# Reshaping a nanobody against dihydroneopterin aldolase

The starting design is a 123-residue nanobody lying across a largely helical face of 7,8-dihydroneopterin aldolase from Thermoclostridium stercorarium. All structures here, and every verdict on binding, are computed rather than measured.

Target: MLKIKLNNMQFYGYHGVLPEEKKLGQIFQVDVVVYISEECIKNDNLENTVNYVEIYNIVKNEIENQRYNLIEFLAERIAEKIHSFYSKPITRIIVRIRKPSAPINGILDYAEVEVDKNYG

Starting nanobody: QVQLVESGGGLAKPGGSLRLSCVATGTISKILAMGWYRQAPGKDRELVAEILPNGRLFYADSVKGRFTISRDDAKNAVYLQMSDLKSEDTAVYYCNIIPMPGYYPGGGLGNYWGQGTRVTVSS

Folding the sequences together gives this model.
Amino acid sequence: MLKIKLNNMQFYGYHGVLPEEKKLGQIFQVDVVVYISEECIKNDNLENTVNYVEIYNIVKNEIENQRYNLIEFLAERIAEKIHSFYSKPITRIIVRIRKPSAPINGILDYAEVEVDKNYG
Amino acid sequence: QVQLVESGGGLAKPGGSLRLSCVATGTISKILAMGWYRQAPGKDRELVAEILPNGRLFYADSVKGRFTISRDDAKNAVYLQMSDLKSEDTAVYYCNIIPMPGYYPGGGLGNYWGQGTRVTVSS
């Protein structure tokens, strides 16, 4: 089993339920972990494997050019789009999204949601 | 340069049907998603239906069993068949096509959006 990890990708976006989140936006930090069947690594051929630059661009587009109320829904859409693009080699996708500037009356480093999707 | 043209909106009675159409003018060589969003007055835009490259479909719970998304690659078109319409379906409906970044002509970044087509469901 092979894992490809894209750690702490950072983009500016306008996701959230609060008016200030929708109007002002904030930085979102994203992790993606993609699990790939070892059968896809038998040769040096990009068409049979996962291109992490394409994954990065999918995440970038969803954060920067979409607007959702719930970051857990955003995470699910990211996972579904990645899987649909590479469905045969990918067996599992984990997406974590953090709001380091979440408007919470309190002290914490960030709020985070995690989606863990199994595709077989 | 890609332009999306929506059509098929209008006035319907509860229980009625409408078929929305969206046609892309131009070439999009690699598409990540095609979908329909809607926005009611004073509410946020929401995803209604989406069709992905492997044929996987997404429908919002509020429209499951009533709406059907489809595509026609020969016409560069995506459709939304709306049946059993309800007053809460009243909104402006927007076509969305998401190209894979770096694979589309004309230099646009992110998503292509149509101008919107209005659907009104009232008795």

Numbering runs sequentially along each chain, not by an antibody scheme. In the binder's CDR2, Glu50 forms salt bridges with target Arg77 and Lys81, Arg56 pairs with target Glu80, and Leu52 and Phe58 cover the neighbouring surface. Leu32 of CDR1 and Met100 of CDR3 converge on target Phe85. The framework also takes part, with Tyr37 hydrogen-bonded to target Gln66 and Asp44 paired with target Lys22.

Each step mutates the best design so far, called the parent.

## Step 1: R56K, G110T, N111A

Binder Arg56 pairs with target Glu80 and hydrogen-bonds to His83. Binder Asn111 bonds to target Asn61 and the Asn65 backbone, residues that binder Gly110 only grazes. With these mutations, recognition is predicted to deteriorate, so the parent stays.

Lys56 keeps the salt bridge but loses the histidine, and neither Thr110 nor Ala111 holds a contact. The framework salt bridge also goes. Lost polar interactions probably account for the decline, though no one mutation can be blamed.

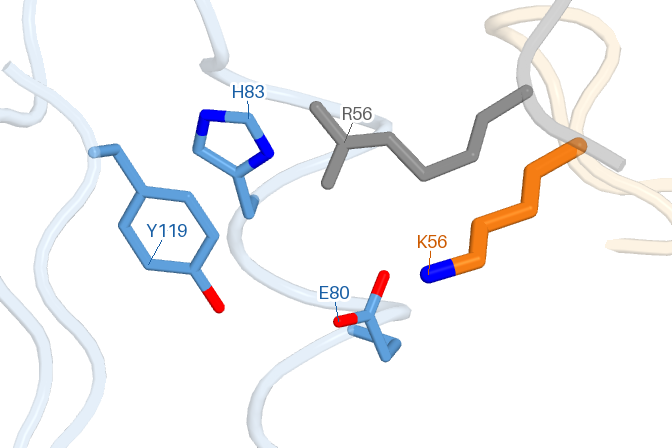
R56K beside target Glu80 and His83, with the old side chain gray, the new one orange and target residues blue. Here and below, any dashes link polar atoms that lie close in one sampled model; only those that persist from model to model count as bonds in the text.

## Step 2: N54S

Asn54 in CDR2 rests against target Ser84. Adding N54S should make binding no different, and it is not kept.

Serine hydrogen-bonds to Ser84 through both side chain and backbone. Such bonds may simply replace those made with water.

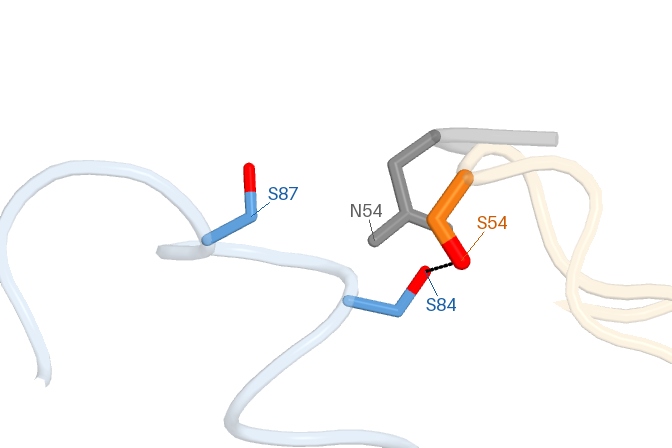
N54S with target Ser84 and Ser87.

## Step 3: L32A, N54A, F58Y

Binder Leu32 covers target Ile58 and Phe85, binder Asn54 meets Ser84, and binder Phe58 lies against Phe73 and Arg77. Predicted affinity falls below the parent's, and the set is dropped.

The variant cannot be placed reliably. Trimming a hydrophobic side chain or adding a hydroxyl to a packed ring could each be costly.

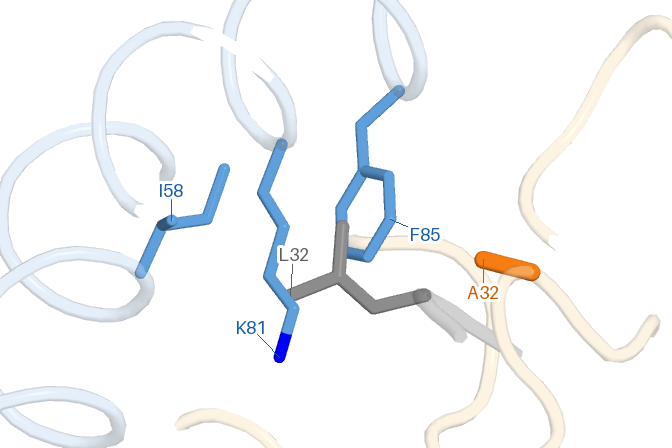
L32A with target Ile58, Lys81 and Phe85.

## Step 4: F58S

Here only the binder's ring against target Phe73 and Arg77 is replaced. The variant's modelled grip is far looser, so Phe58 stays.

No dependable pose emerges. Phenylalanine suits both an aromatic neighbour and the flat face of an arginine, and serine is probably too small and polar to substitute.

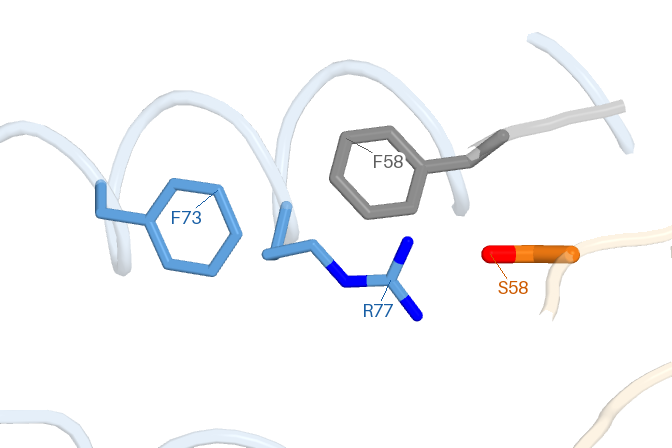
F58S with target Phe73 and Arg77.

## Step 5: N96S

Asn96, at the base of CDR3, just reaches target Gln66. With N96S, computed binding holds steady, and the parent is retained.

Serine makes no lasting contact, suggesting that the asparagine contributes little in this parent.

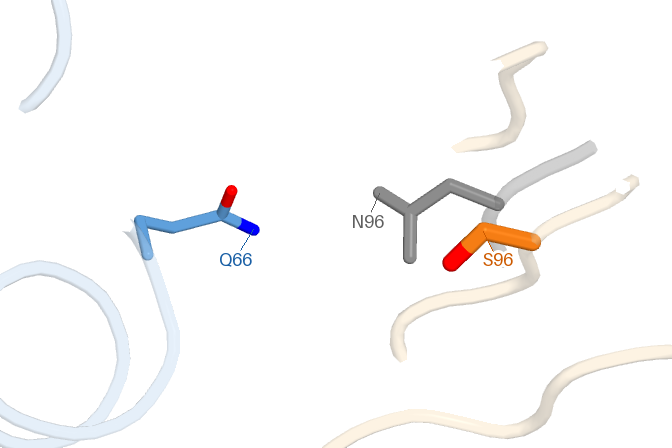
N96S near target Gln66.

## Step 6: K30R, E50W, L52F

Binder Lys30 brushes target Phe85, binder Glu50 bridges Arg77 and Lys81, and binder Leu52 sits on Glu80 and Ser84. What follows these mutations is severe predicted impairment, and they are discarded.

The binding mode becomes uncertain. E50W is a natural suspect, since it puts a bulky neutral ring where basic residues had an acidic partner, but its effect is not isolated.

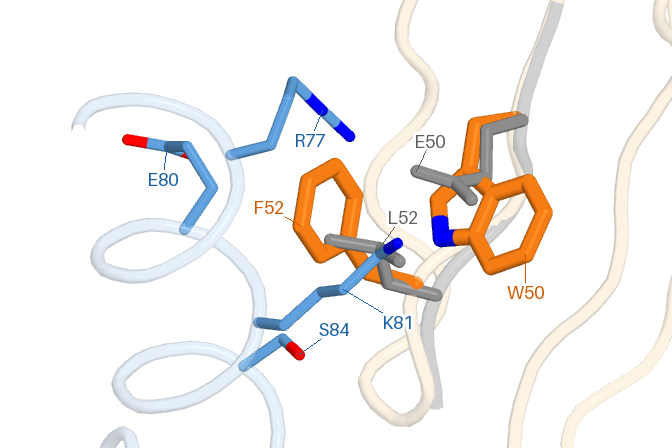
L52F and E50W laid onto the parent's pose, with target Arg77, Glu80, Lys81 and Ser84.

## Step 7: L109V

Leu109 in CDR3 makes only glancing contact with target Asn65. Once L109V is made, recognition is expected to improve, and this variant becomes the parent.

Valine settles against target Asn57, Lys60 and Asn61. Elsewhere, binder Tyr104 gains a hydrogen bond to Asn61 and binder Pro101 meets target Glu54, although binder Asn54 leaves Ser84. The shorter, branched side chain seems to let CDR3 fit the helix more closely.

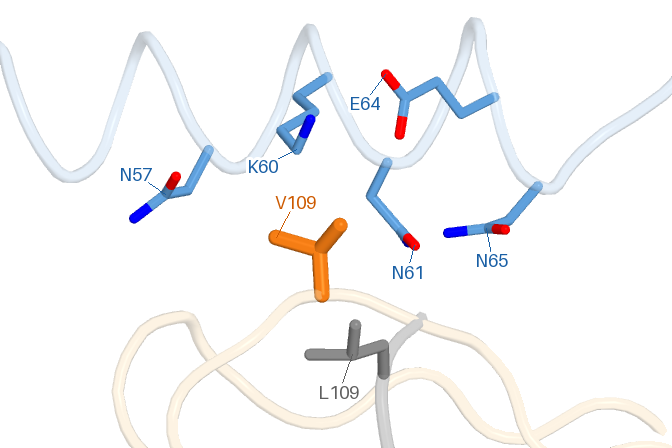
L109V with target Asn57, Lys60, Asn61 and Asn65.

## Step 8: E50S, L52V, F58V

These mutations shrink the binder side chains that engage target Phe73, Arg77, Glu80, Lys81 and Ser84. Computed affinity stands below the parent's, so none is kept.

The nanobody adopts a different pose, with Val52 on target Tyr12, Val58 on target Leu24 and Ser50 unpartnered. The original trio probably helps fix its orientation.

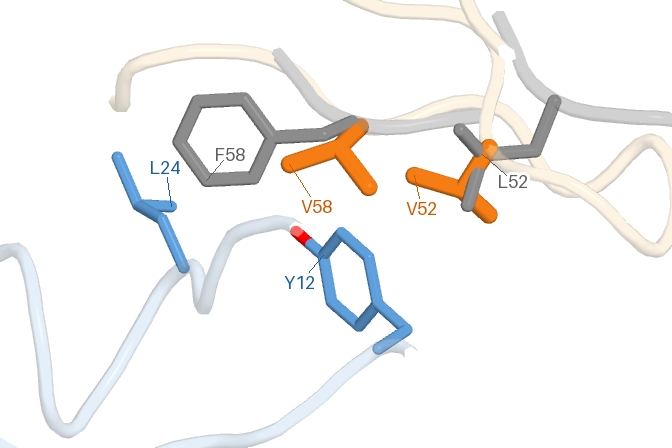
L52V and F58V with target Tyr12 and Leu24, the parent laid onto the new pose.

## Step 9: P101V

Pro101 in CDR3 now nestles among target Glu54, Asn57, Ile58 and Phe85. The variant's predicted grip is much looser than before, and proline stays.

Valine finds no stable contact, and distant interactions disappear, including binder Asp44 with target Lys22 and binder Leu47 with target Phe73. A change in how this loop seats the nanobody may be responsible; the local contacts alone do not explain so large a loss.

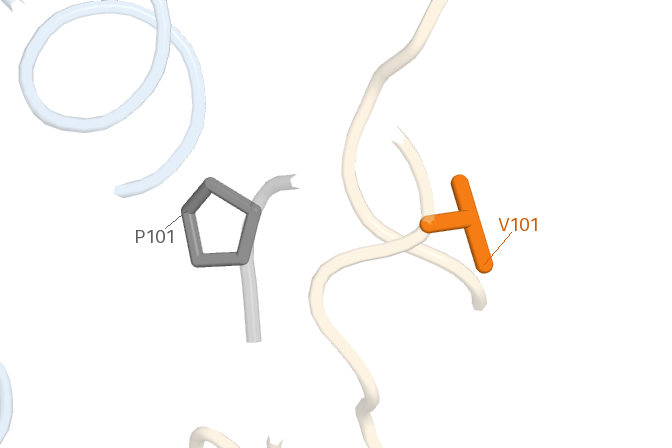
P101V with the parent laid onto the new pose and no target residue near enough to draw.

## Step 10: N96D, I98F, V109L

In this parent, Asn96 hydrogen-bonds to target Gln66, Ile98 skims target Asn61, Glu62, Gln66 and Lys81, and Val109 lies along target Asn57, Lys60 and Asn61. With these mutations, modelled binding weakens sharply, and the parent stands.

There is no trustworthy pose to inspect. V109L reverses an earlier gain, while a new acid and a larger ring near target Glu62 could add repulsion and crowding.

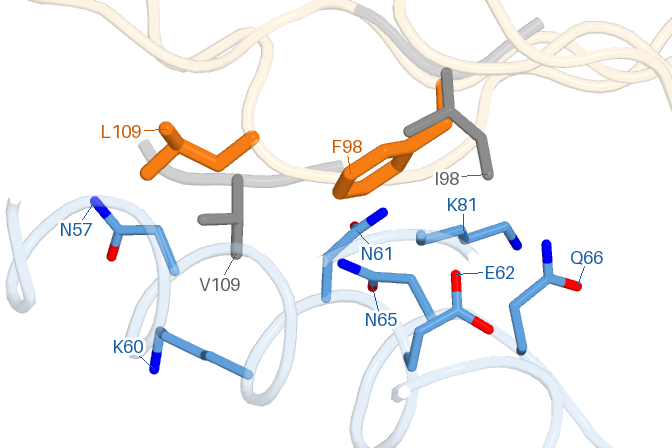
V109L and I98F laid onto the parent's pose, with target Asn57, Asn61, Glu62 and Lys81.

## Step 11: I31V, P53R, G107T, G108S

Of these binder residues, only Pro53 reaches the target, lightly at Ser84. The predicted consequence is enhanced binding, and all four mutations enter the parent.

Arg53 hydrogen-bonds to the backbone of target Phe85. Binder Thr107 and Ser108 approach target Asn57, which also gains a bond from the backbone of binder Gly102, while Val31 stays out of contact. These gains may outweigh the lost bonds from binder Arg56 and Tyr104, but the credit belongs to the set.

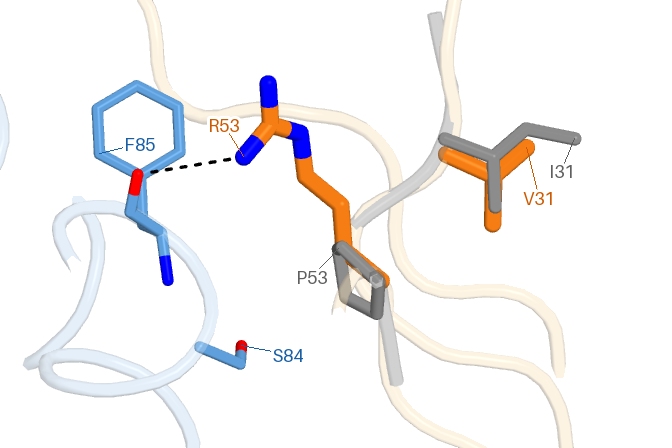
P53R and I31V with target Ser84 and Phe85.

## Step 12: L32I, N54S, P101I

Binder Leu32 contacts target Ile58, Lys81 and Phe85; binder Asn54 meets Ser84 and Ser87; binder Pro101 touches target Glu54, Ile58 and Phe85. With these mutations, recognition should improve, and the variant takes over as parent.

Ile32 preserves the leucine's contacts, and Ser54 and the Arg53 backbone hydrogen-bond to target Ser84. Binder Lys30 and Arg53 now lean on Phe85, although Arg53 loses its bond to that backbone. Ile101 has no persistent contact, so the proline's packing is dispensable here. Since N54S alone was neutral earlier and P101V harmful, the benefit probably depends on context.

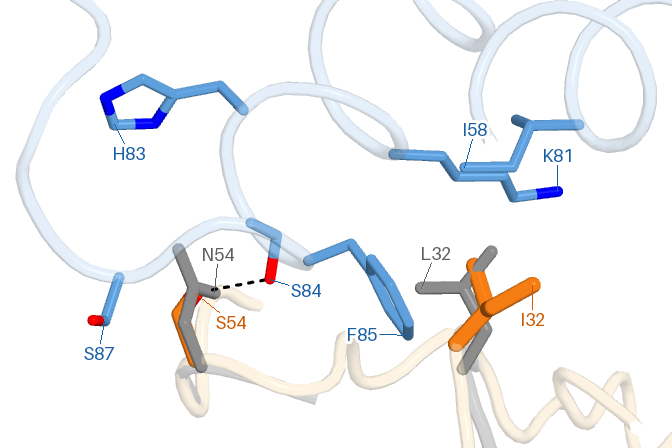
L32I and N54S with target Ile58, Lys81, Ser84 and Phe85.

## Step 13: I32Y, A33V, I98V, Y104W

Binder Ile32 fits against target Ile58, Lys81 and Phe85, binder Ala33 and Ile98 graze the target around Lys81, and binder Tyr104 rests on Val53. Adding these mutations should make binding far weaker, and they are left behind.

No reliable complex results. Tyrosine may be too large for a site that accepts leucine and isoleucine, though the other mutations could contribute.

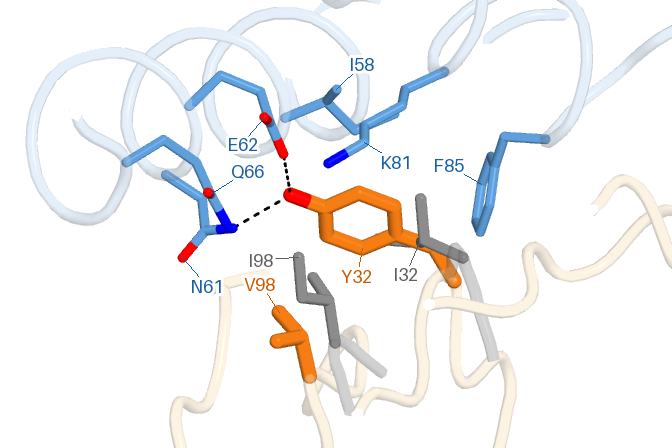
I32Y and I98V with target Ile58, Glu62, Lys81 and Phe85.

## Step 14: I32L, L52Y, S108Q

Binder Ile32 occupies that same site, Leu52 covers target Glu80, Lys81 and Ser84, and Ser108 brushes target Asn57. Expected affinity drops far below that of the parent, which is retained.

The pose is unresolved. Leucine served at position 32 in earlier parents, so suspicion falls more on the ring at 52, without clearing S108Q.

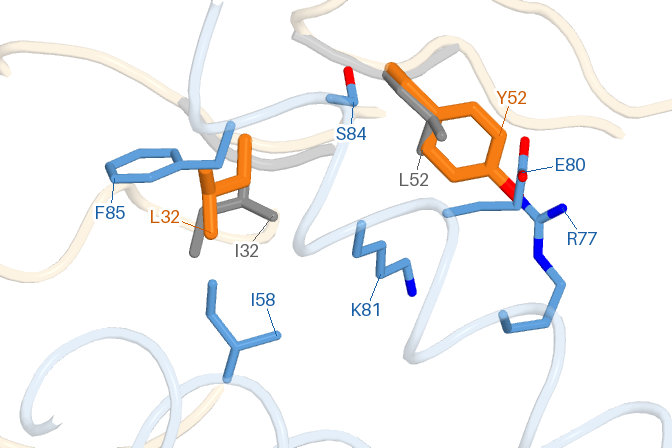
L52Y and I32L laid onto the parent's pose, with target Ile58, Glu80, Lys81 and Ser84.

## Step 15: Y104G

Tyr104 in CDR3 leans on target Val53. The variant's computed grip is no tighter or looser, so tyrosine remains.

Glycine only skims target Asn51 and Val53. Losing a whole ring without penalty suggests that this contact is peripheral.

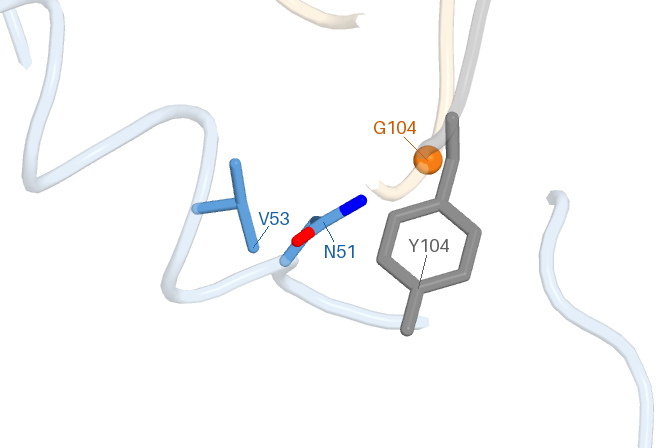
Y104G near target Asn51 and Val53.

## Step 16: R53K

Binder Arg53 lies against target Phe85 while its backbone bonds to Ser84. With R53K, predicted binding is unchanged, and the parent keeps arginine.

Lysine retains both interactions and adds a hydrogen bond to the Phe85 backbone. Either long, basic side chain appears to serve.

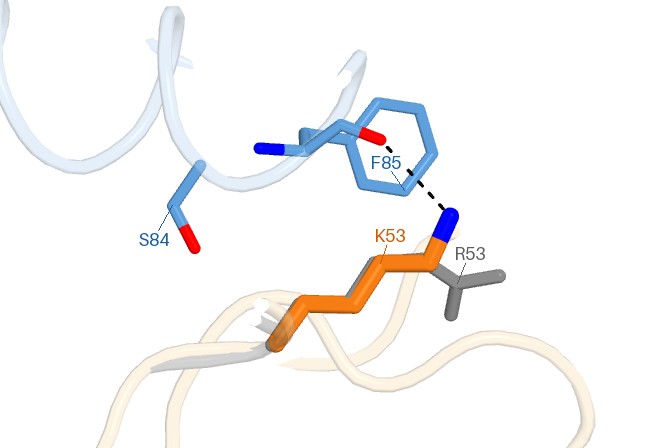
R53K with target Ser84 and Phe85.

## Step 17: R53L

The same arginine, beside target Ser84 and Phe85, becomes leucine. What follows in the model is impaired binding, and the mutation is not adopted.

Leucine keeps both contacts, so they do not explain the loss. The positive charge shared by arginine and lysine may suit the exposed carbonyls at the end of the target helix.

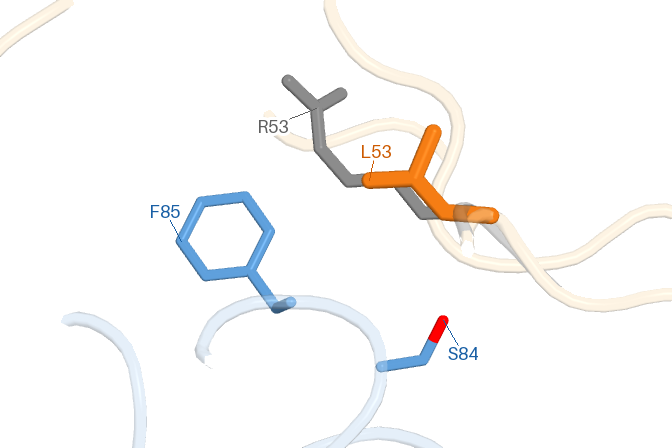
R53L with target Ser84 and Phe85.

## Step 18: L52R, R53W, F58L

Binder Leu52, Arg53 and Phe58 together line the target helix from Phe73 to Phe85. Should these mutations be made, recognition is predicted to deteriorate greatly, so the parent stays.

No convincing placement is found. Plausibly, Arg52 is repelled by target Lys81, while position 53 loses its charge and position 58 its ring.

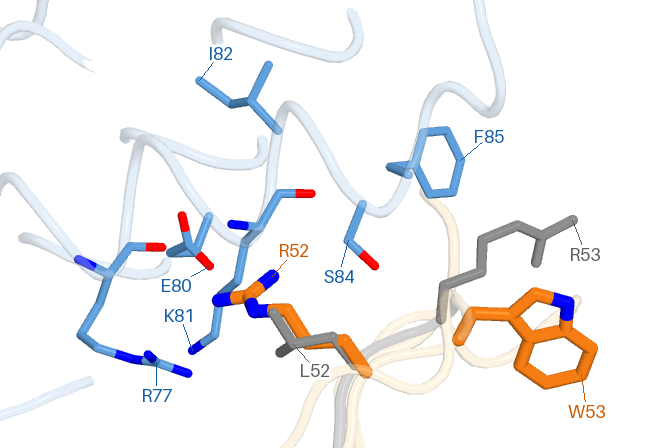
L52R and R53W laid onto the parent's pose, with target Glu80, Lys81, Ser84 and Phe85.

## The best design and what this target wants

The best design comes from step 12 and carries I31V, L32I, P53R, N54S, P101I, G107T, G108S and L109V. It is predicted to bind far better than the start, with a confidently modelled interface.

Final nanobody: QVQLVESGGGLAKPGGSLRLSCVATGTISKVIAMGWYRQAPGKDRELVAEILRSGRLFYADSVKGRFTISRDDAKNAVYLQMSDLKSEDTAVYYCNIIPMIGYYPGTSVGNYWGQGTRVTVSS

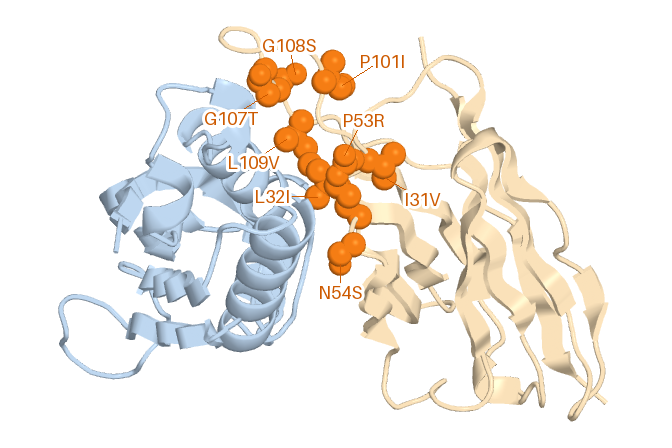
The final complex, with the target pale blue, the binder pale orange and side chains that differ from the start as orange spheres.

The predictions favour a CDR2 that complements the helix from target Phe73 to Phe85. On the binder, that means an acid at 50 for target Arg77 and Lys81, leucine at 52, a long basic residue at 53, arginine at 56 for target Glu80 and His83, and phenylalanine at 58. Single mutations support the preferences at 53 and 58; the others are inferred from combinations.

Around target Ile58 and Phe85, the favoured designs place an aliphatic residue at binder position 32, alongside Met100, which was never varied. Against target Asn57 and Asn61 they prefer compact valine to leucine at 109, and they retain the hydrogen-bonding Asn111. Binder positions 54 and 96 tolerate serine, and 104 tolerates glycine, whereas 101 needs checking in each background.

The predictions argue against shrinking binder Phe58 or putting leucine at 53. More tentatively, they discourage removing the acid at 50 or introducing aromatic bulk at 32 and 52.